# Mutating an antibody Fv against a FeoA domain

The target was a FeoA domain from Bacillota: MNVAQAKVGVSYIVNKINLTGALERRLEMLGMTSGVKLEVLNKKNHGAVILKVRGTRFAVGREIAEAIEIGGNKDE

The starting Fv, numbered sequentially along each chain: VH: EVQLQESGAELMKPGASVKISCKATGYTFTSFLMEWIKQRPGHSLEWIGEIDPKTGKTYYNEKVKGKVTFTADASSNTAYMQLSSLTSEDSAVYYCARLLLDTAYWGQGTTLTVSS VL: DIELTQSPATLSVTPGDSVSLSCRASQSVGSVLHWYQQKSHESPRLLIKYASSLASGIPSRFSGSGSGTDFTLSINSVETEDFGVYFCQQIYGDVITFGGGTKLDIK

Predicted starting complex, target first:
């Protein structure tokens, strides 16, 4: 499943990020790498998702959210 | 509060080199990419590239390769851009910026004038 | 590189008018397109993120729409502080690019 399909208020583990270039570099700097926990804080119109990773909040648009593959709730 | 403070305006002769600085405050300098953007008078913004301040790894726009060199000093929270072999085409305002997925912080800009 | 083409280059309006600015991408960027405002002698300011979401502190008279290759920034009832240059930006591709800008001038 991907972040666009994720439930608000649930934490997931990042499996894979299907992005390259400038987007990949920015996600990596935020700590978004395979095996890292992310929390889905909110969802906005048009598929934007508010995430928290390693204490940092940021929004990703629909296309970025669809490219972040996630797995089960490790800390729920 | 995030602030990016650039060095002052430069007046340079053709063929010279110049080094522009960008001091970051209000966030963990090594946790975010630092961008450099050029704006010639009356023109749009042109992305020059970026540096990872933690590792020193750089990413340059292919169009400016060989013109610019990025460095970063984590101990002083300062990023640098050096321009070499200056020509009148290098006269512009140069911004440092932190361009994240959904937020942006910009320095005040450094005006570079290259004049015979 | 993904080129962004903005139109018109200049738009002269009277305060109170409503306007739309166009940005066209040379290939799809999905919704990963941002809008900036730059006033004279100032650094750019983020207005719209992800094609349609207002950035923090931006008045609701600004709105954005579009996806893929065609994008629009709309200003409902232009105010005097809105005059300046507007740029679109994409970070979807390998290289960050900006549009050529639309200058919003007082008529």

All structures and effects here were computed, with each effect resting on a structure prediction model's assessment of the interface.

1. Heavy-chain L33T replaced a CDR-H1 leucine that lay against target R25, R26 and M29, all on one helix. Predicted affinity fell, and the starting design remained the template. The model could not place the variant reliably. Threonine is shorter and more polar, so it probably could not cover the methionine and the aliphatic stems of the arginines as leucine had.

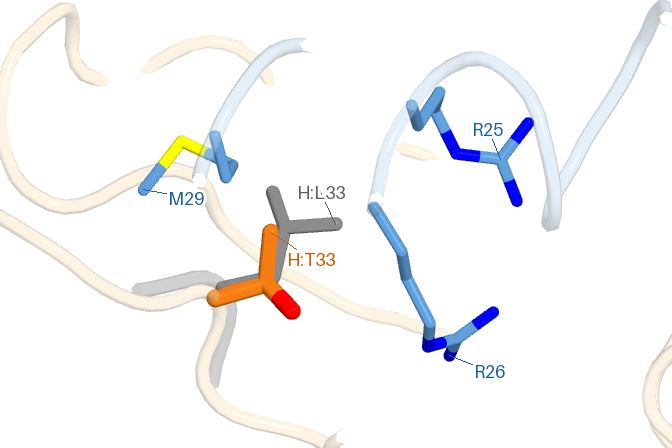
Heavy-chain L33T beside target R25, R26 and M29, with the old side chain gray, the new one orange and target residues blue. These views use one predicted model apiece and draw its polar contacts as dashes; a bond that most other predictions lack is treated as absent in the text.

2. Heavy-chain Y59W was paired with light-chain S31Q. The CDR-H2 tyrosine had rested on target R25, and the CDR-L1 serine had made a backbone hydrogen bond with target E63. The pair scored level with the template and was not kept. Tryptophan still covered R25, suggesting that either ring could serve. Glutamine lost the hydrogen bond and only grazed target H46, R62 and E63, while light-chain D94 gained packing and a hydrogen bond at target G21, perhaps offsetting the loss.

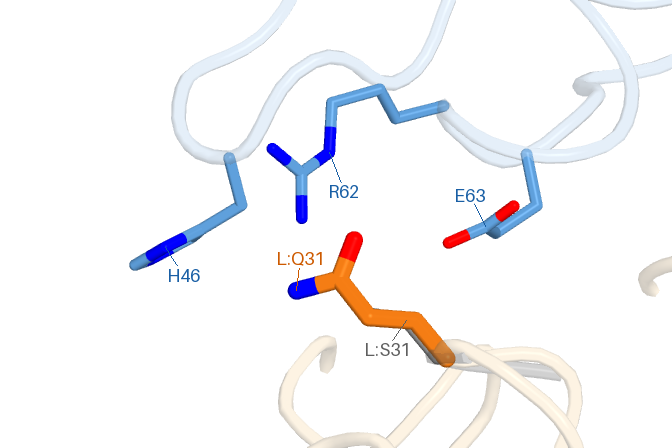
Light-chain S31Q with target H46, R62 and E63.

3. Light-chain S31N/D94F changed the same E63-bonded serine and a CDR-L3 aspartate that skimmed target T20, G21, A22 and R25. The predicted effect was strongly negative, and both were discarded. No dependable complex emerged. Phenylalanine may have been too bulky for the start of the target helix, although the asparagine could also have been responsible.

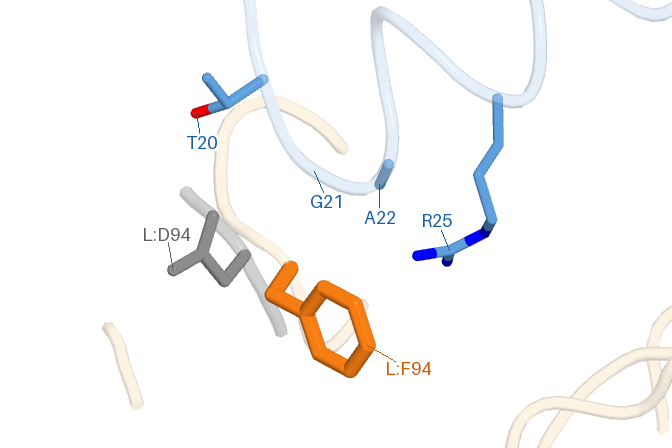
Light-chain D94F with target T20, G21, A22 and R25.

4. Heavy-chain S31I/light-chain Y92T altered two marginal contacts: the CDR-H1 serine had brushed target M29, and the CDR-L3 tyrosine target L23. Predicted affinity rose, and the double mutant became the template. The new side chains made only light contact, isoleucine with target M29 and T56, threonine with target T20 through L23. However, light-chain I91 and G93 gained backbone-to-backbone hydrogen bonds with target L23 and A22, respectively. Removing the large ring plausibly let CDR-L3 settle against the helix, but neither mutation was tested alone.

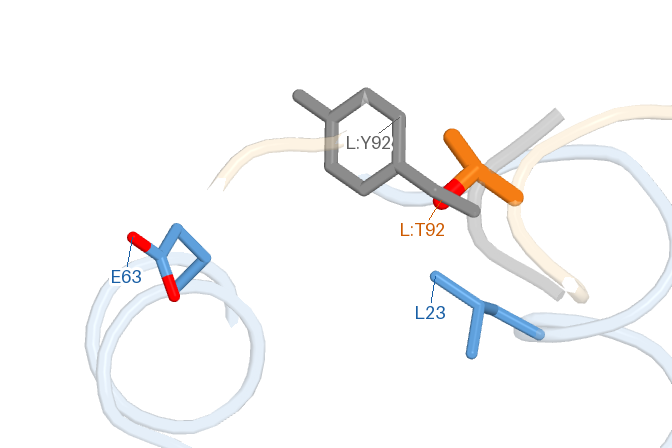
Light-chain Y92T with target L23 and E63.

5. Light-chain D94R/I96F changed two CDR-L3 residues. In the current template, D94 made a backbone hydrogen bond with target R25, and I96 lay just within reach of target A22 and R26. The variant scored far below the template and was dropped. Its binding mode was unresolved. A positive charge near two target arginines could have been repulsive, and phenylalanine could have crowded the loop.

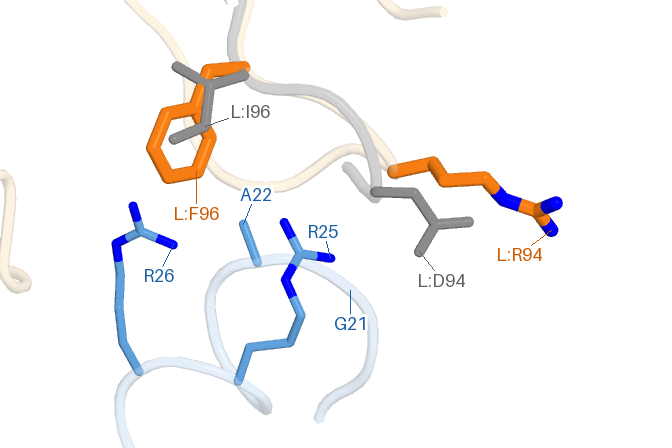
Light-chain D94R/I96F, laid onto the template's pose, with target G21, A22, R25 and R26.

6. Heavy-chain L99Y/L100W put aromatic rings into CDR-H3, where L99 had made a backbone hydrogen bond with target R26 and L100 had leaned on target L30. Predicted affinity fell sharply, so the template stood. The model found no convincing arrangement for the complex. Two adjacent large rings probably exceeded the room between the loop and the helix.

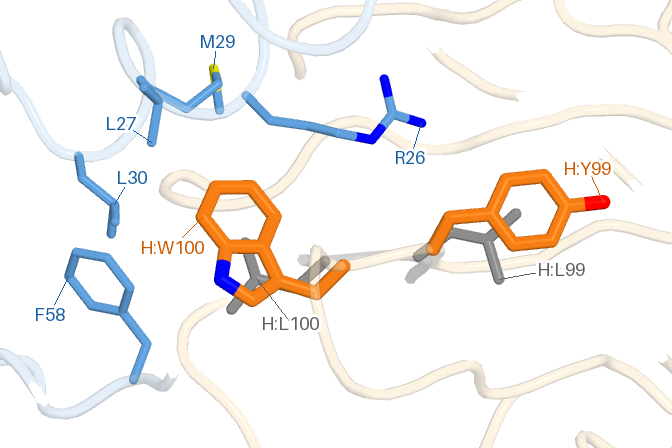
Heavy-chain L99Y/L100W with target R26, L27, M29, L30 and F58.

7. Heavy-chain L101Q came with light-chain G30E. The CDR-H3 leucine had nestled against target R26, L27 and F58, between helix and strand, while the CDR-L1 glycine had grazed target E63. The predicted effect was large and negative, and the pair was set aside. There was no trustworthy pose to inspect. Either a polar amide in a largely hydrophobic site or a new carboxylate near E63 could account for the result.

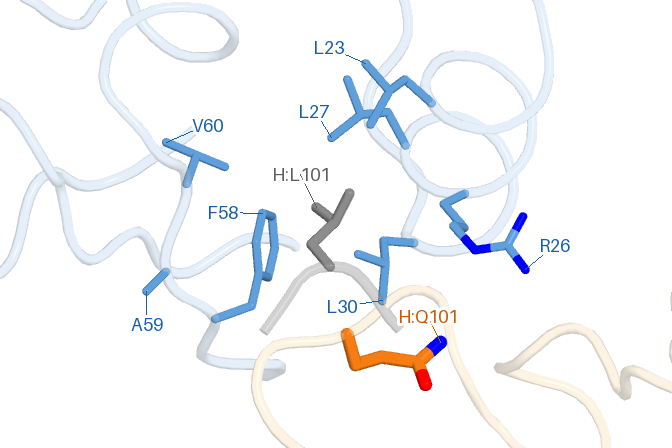
Heavy-chain L101Q, laid onto the template's pose, with target L23, R26, L27, L30, F58, A59 and V60.

8. Heavy-chain T30D/light-chain D94L replaced a CDR-H1 threonine at the fringe of target M29 and the aspartate bonded through its backbone to target R25. This combination scored well below the template and was rejected. Again the docking was uncertain. Like phenylalanine and arginine, leucine may have fitted poorly at light-chain position 94, though each had arrived with a second mutation that could share the blame.

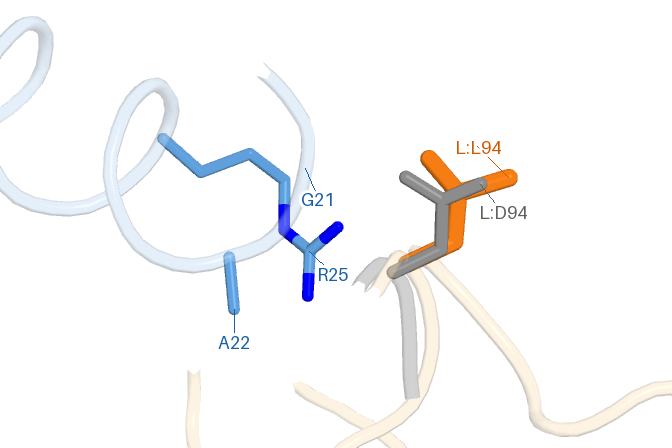
Light-chain D94L with target G21, A22 and R25.

9. Heavy-chain D102I changed a CDR-H3 aspartate that touched target F58 and A59 and hydrogen-bonded to the A59 backbone. Predicted affinity fell steeply, and the aspartate stayed. The variant could not be docked with confidence. A carboxylate can accept a hydrogen bond from an exposed strand edge, whereas an isoleucine side chain cannot, so a polar anchor was probably lost.

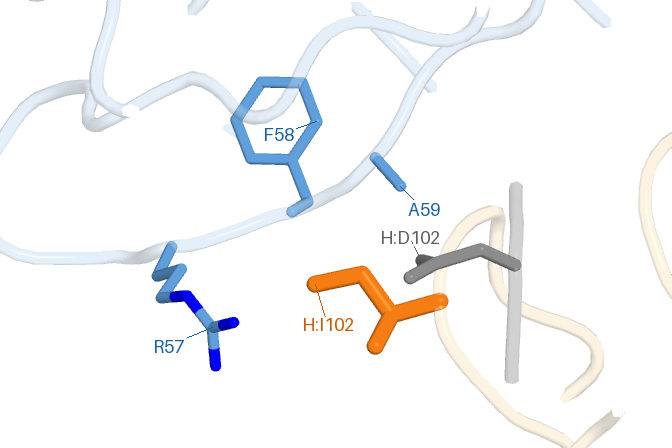
Heavy-chain D102I with target R57, F58 and A59.

10. Heavy-chain L100Y enlarged the CDR-H3 leucine that sat against target L30. The predicted effect was strongly negative, and leucine was retained. Tyrosine did contact target R26 and L30 and added a hydrogen bond to the R26 backbone, but heavy-chain F32 lost its packing against target L30 and T56. The ring seemed to have gained its contacts at a neighbor's expense, consistent with the crowding suspected in trial 6.

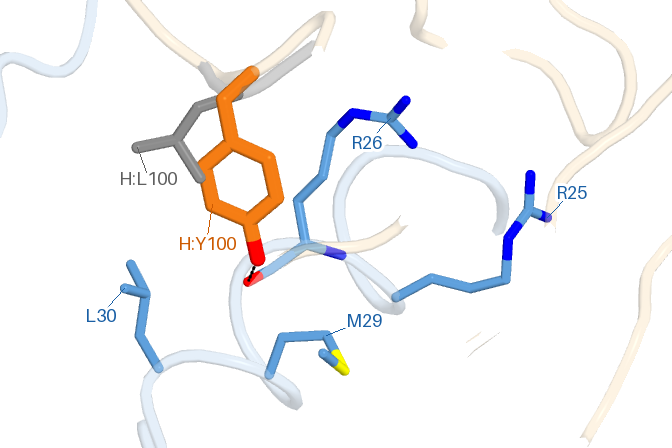
Heavy-chain L100Y with target R25, R26, M29 and L30.

11. Light-chain D94S shortened and neutralized the CDR-L3 residue whose backbone bonded to target R25. Predicted affinity was essentially unchanged, and the template was left as it was. Serine preserved the hydrogen bond. The negative charge therefore appeared dispensable, with a small polar residue enough to hold the backbone in place.

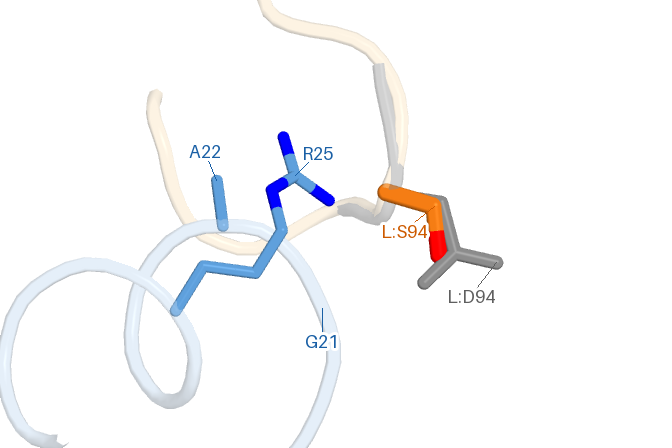
Light-chain D94S with target G21, A22 and R25.

12. Heavy-chain Y59E/L99W replaced the tyrosine covering target R25 and the leucine bonded through its backbone to target R26. The variant scored far below the template and went no further. No reliable structure was obtained. Glutamate might have paired with R25, but it removed the aromatic surface that both tyrosine and tryptophan had supplied. A ring at heavy-chain position 99 may also have distorted CDR-H3, and the two effects could not be separated.

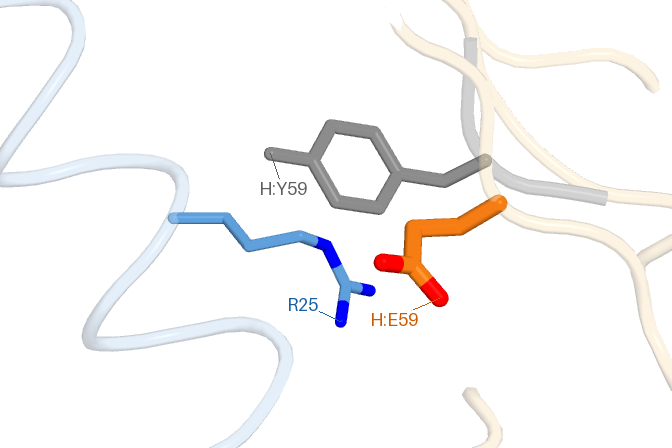
Heavy-chain Y59E with target R25.

13. Light-chain G30W added a large side chain to CDR-L1, where glycine had only skimmed target E63. The predicted effect was positive, and this variant became the template. Tryptophan lay against target L19 and E63. It probably extended the interface over surface that glycine had left uncovered, and its neutral ring avoided the repulsion that glutamate may have met in trial 7.

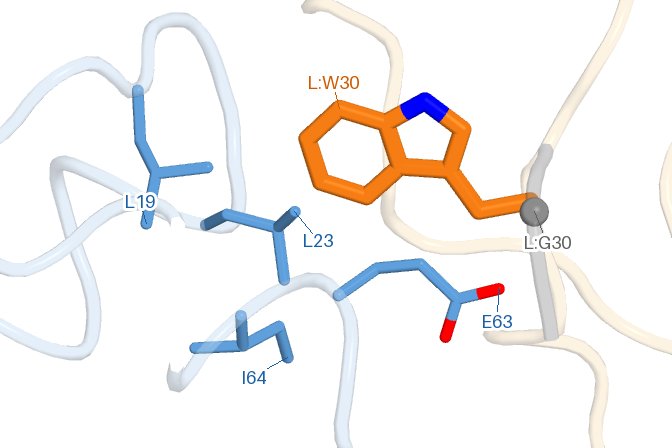
Light-chain G30W with target L19, L23, E63 and I64.

14. Heavy-chain D102F returned to the aspartate that contacted target A59 and hydrogen-bonded to its backbone. Predicted affinity fell a long way, and the mutation was discarded. Phenylalanine made no such bond and scarcely reached A59, while heavy-chain L101 lost its contact with target F58. Together with D102I, this suggested that the polar anchor also helped seat the neighboring leucine.

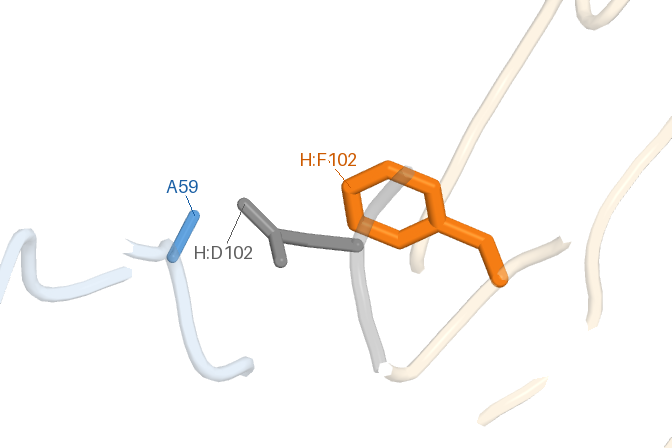
Heavy-chain D102F with target A59, the old binder laid onto the new pose.

15. Light-chain L54R/D94S combined a change in CDR-L2, at a leucine with no consistent target contact, with one at the aspartate bonded to target R25. The pair scored about even with the template and was not adopted. Arginine also stayed clear of the target, and serine kept the backbone hydrogen bond, so the interface apparently had little to register.

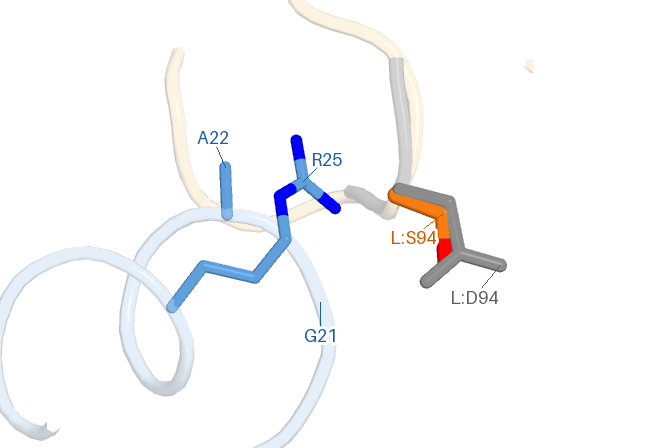
Light-chain D94S with target G21, A22 and R25.

16. Light-chain D94S was then tried alone on the W30 template, again at the backbone contact with target R25. The predicted effect was neutral, and aspartate remained. The hydrogen bond persisted, as in trial 11. The similar result with and without L54R implied that the arginine had contributed little in trial 15.

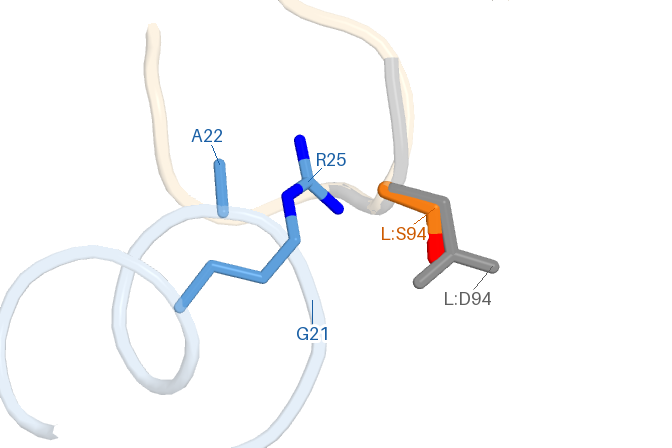
Light-chain D94S, as a single mutation, with target G21, A22 and R25.

17. Heavy-chain F32L reduced a CDR-H1 phenylalanine that rested on target L30 and T56. Predicted affinity fell sharply, and the template was kept. Leucine only brushed target M29 and L30, and heavy-chain L100 lost its own packing on L30. Mirroring trial 10, this suggested that heavy-chain F32 and L100 supported each other around the target leucine.

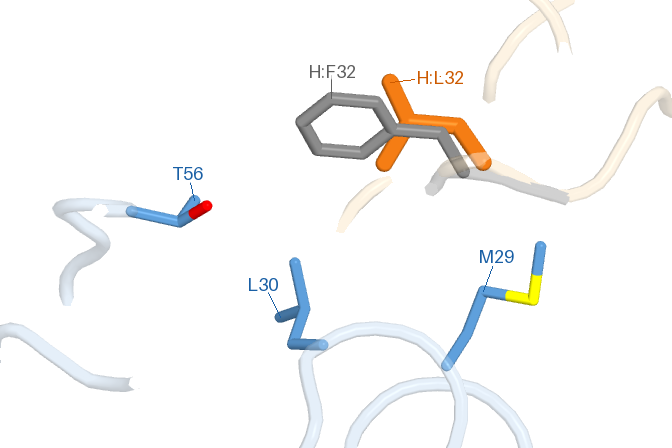
Heavy-chain F32L with target M29, L30 and T56.

The best design carried heavy-chain S31I and light-chain G30W/Y92T. It scored far above the starting Fv, with a confidently predicted interface.

Its sequence was: VH: EVQLQESGAELMKPGASVKISCKATGYTFTIFLMEWIKQRPGHSLEWIGEIDPKTGKTYYNEKVKGKVTFTADASSNTAYMQLSSLTSEDSAVYYCARLLLDTAYWGQGTTLTVSS VL: DIELTQSPATLSVTPGDSVSLSCRASQSVWSVLHWYQQKSHESPRLLIKYASSLASGIPSRFSGSGSGTDFTLSINSVETEDFGVYFCQQITGDVITFGGGTKLDIK

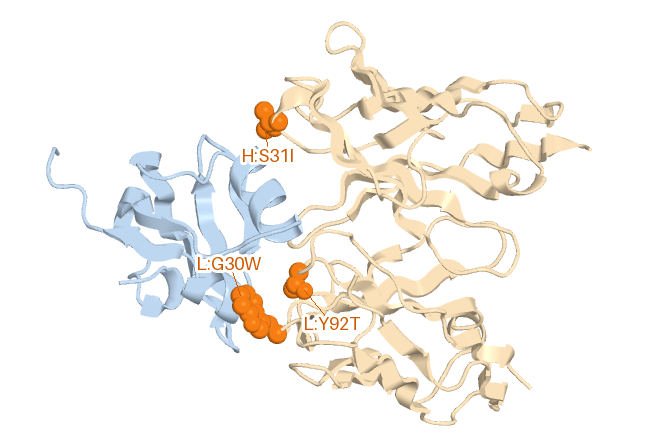
The final complex, with the target pale blue, the binder pale orange and the side chains that differ from the start as orange spheres.

The predictions favored a closely fitted hydrophobic center held by polar anchors. On the heavy chain, that meant phenylalanine at 32 and leucine at 100 around target L30, leucine at 33 against target R25, R26 and M29, and probably leucine at 101 against target L27 and F58. Heavy-chain D102 supplied the hydrogen bond to the target strand at A59, and position 59 of the heavy chain appeared to accept either tyrosine or tryptophan over target R25. Heavy-chain E35 formed a salt bridge with target R26, and E50 with both R25 and R26, although neither glutamate was varied.

On the light chain, the predictions favored tryptophan at 30 over target L19 and E63, and a CDR-L3 whose backbone could bond to target A22, L23 and R25. That arrangement appeared with threonine at 92, introduced alongside heavy-chain I31, and tolerated aspartate or serine at 94. Light-chain S31 bonded to target E63, while the unvaried V32 and Y50 covered target I64, with Y50 also bonding to the A59 backbone.

The changes most clearly disfavored were shrinking heavy-chain F32 or L33, putting a ring at heavy-chain 100, and making heavy-chain 102 hydrophobic. Rings at heavy-chain 99, a polar residue at heavy-chain 101, acids at heavy-chain 59 or light-chain 30, and large or hydrophobic residues at light-chain 94 also looked worth avoiding, though that evidence came only from paired mutations.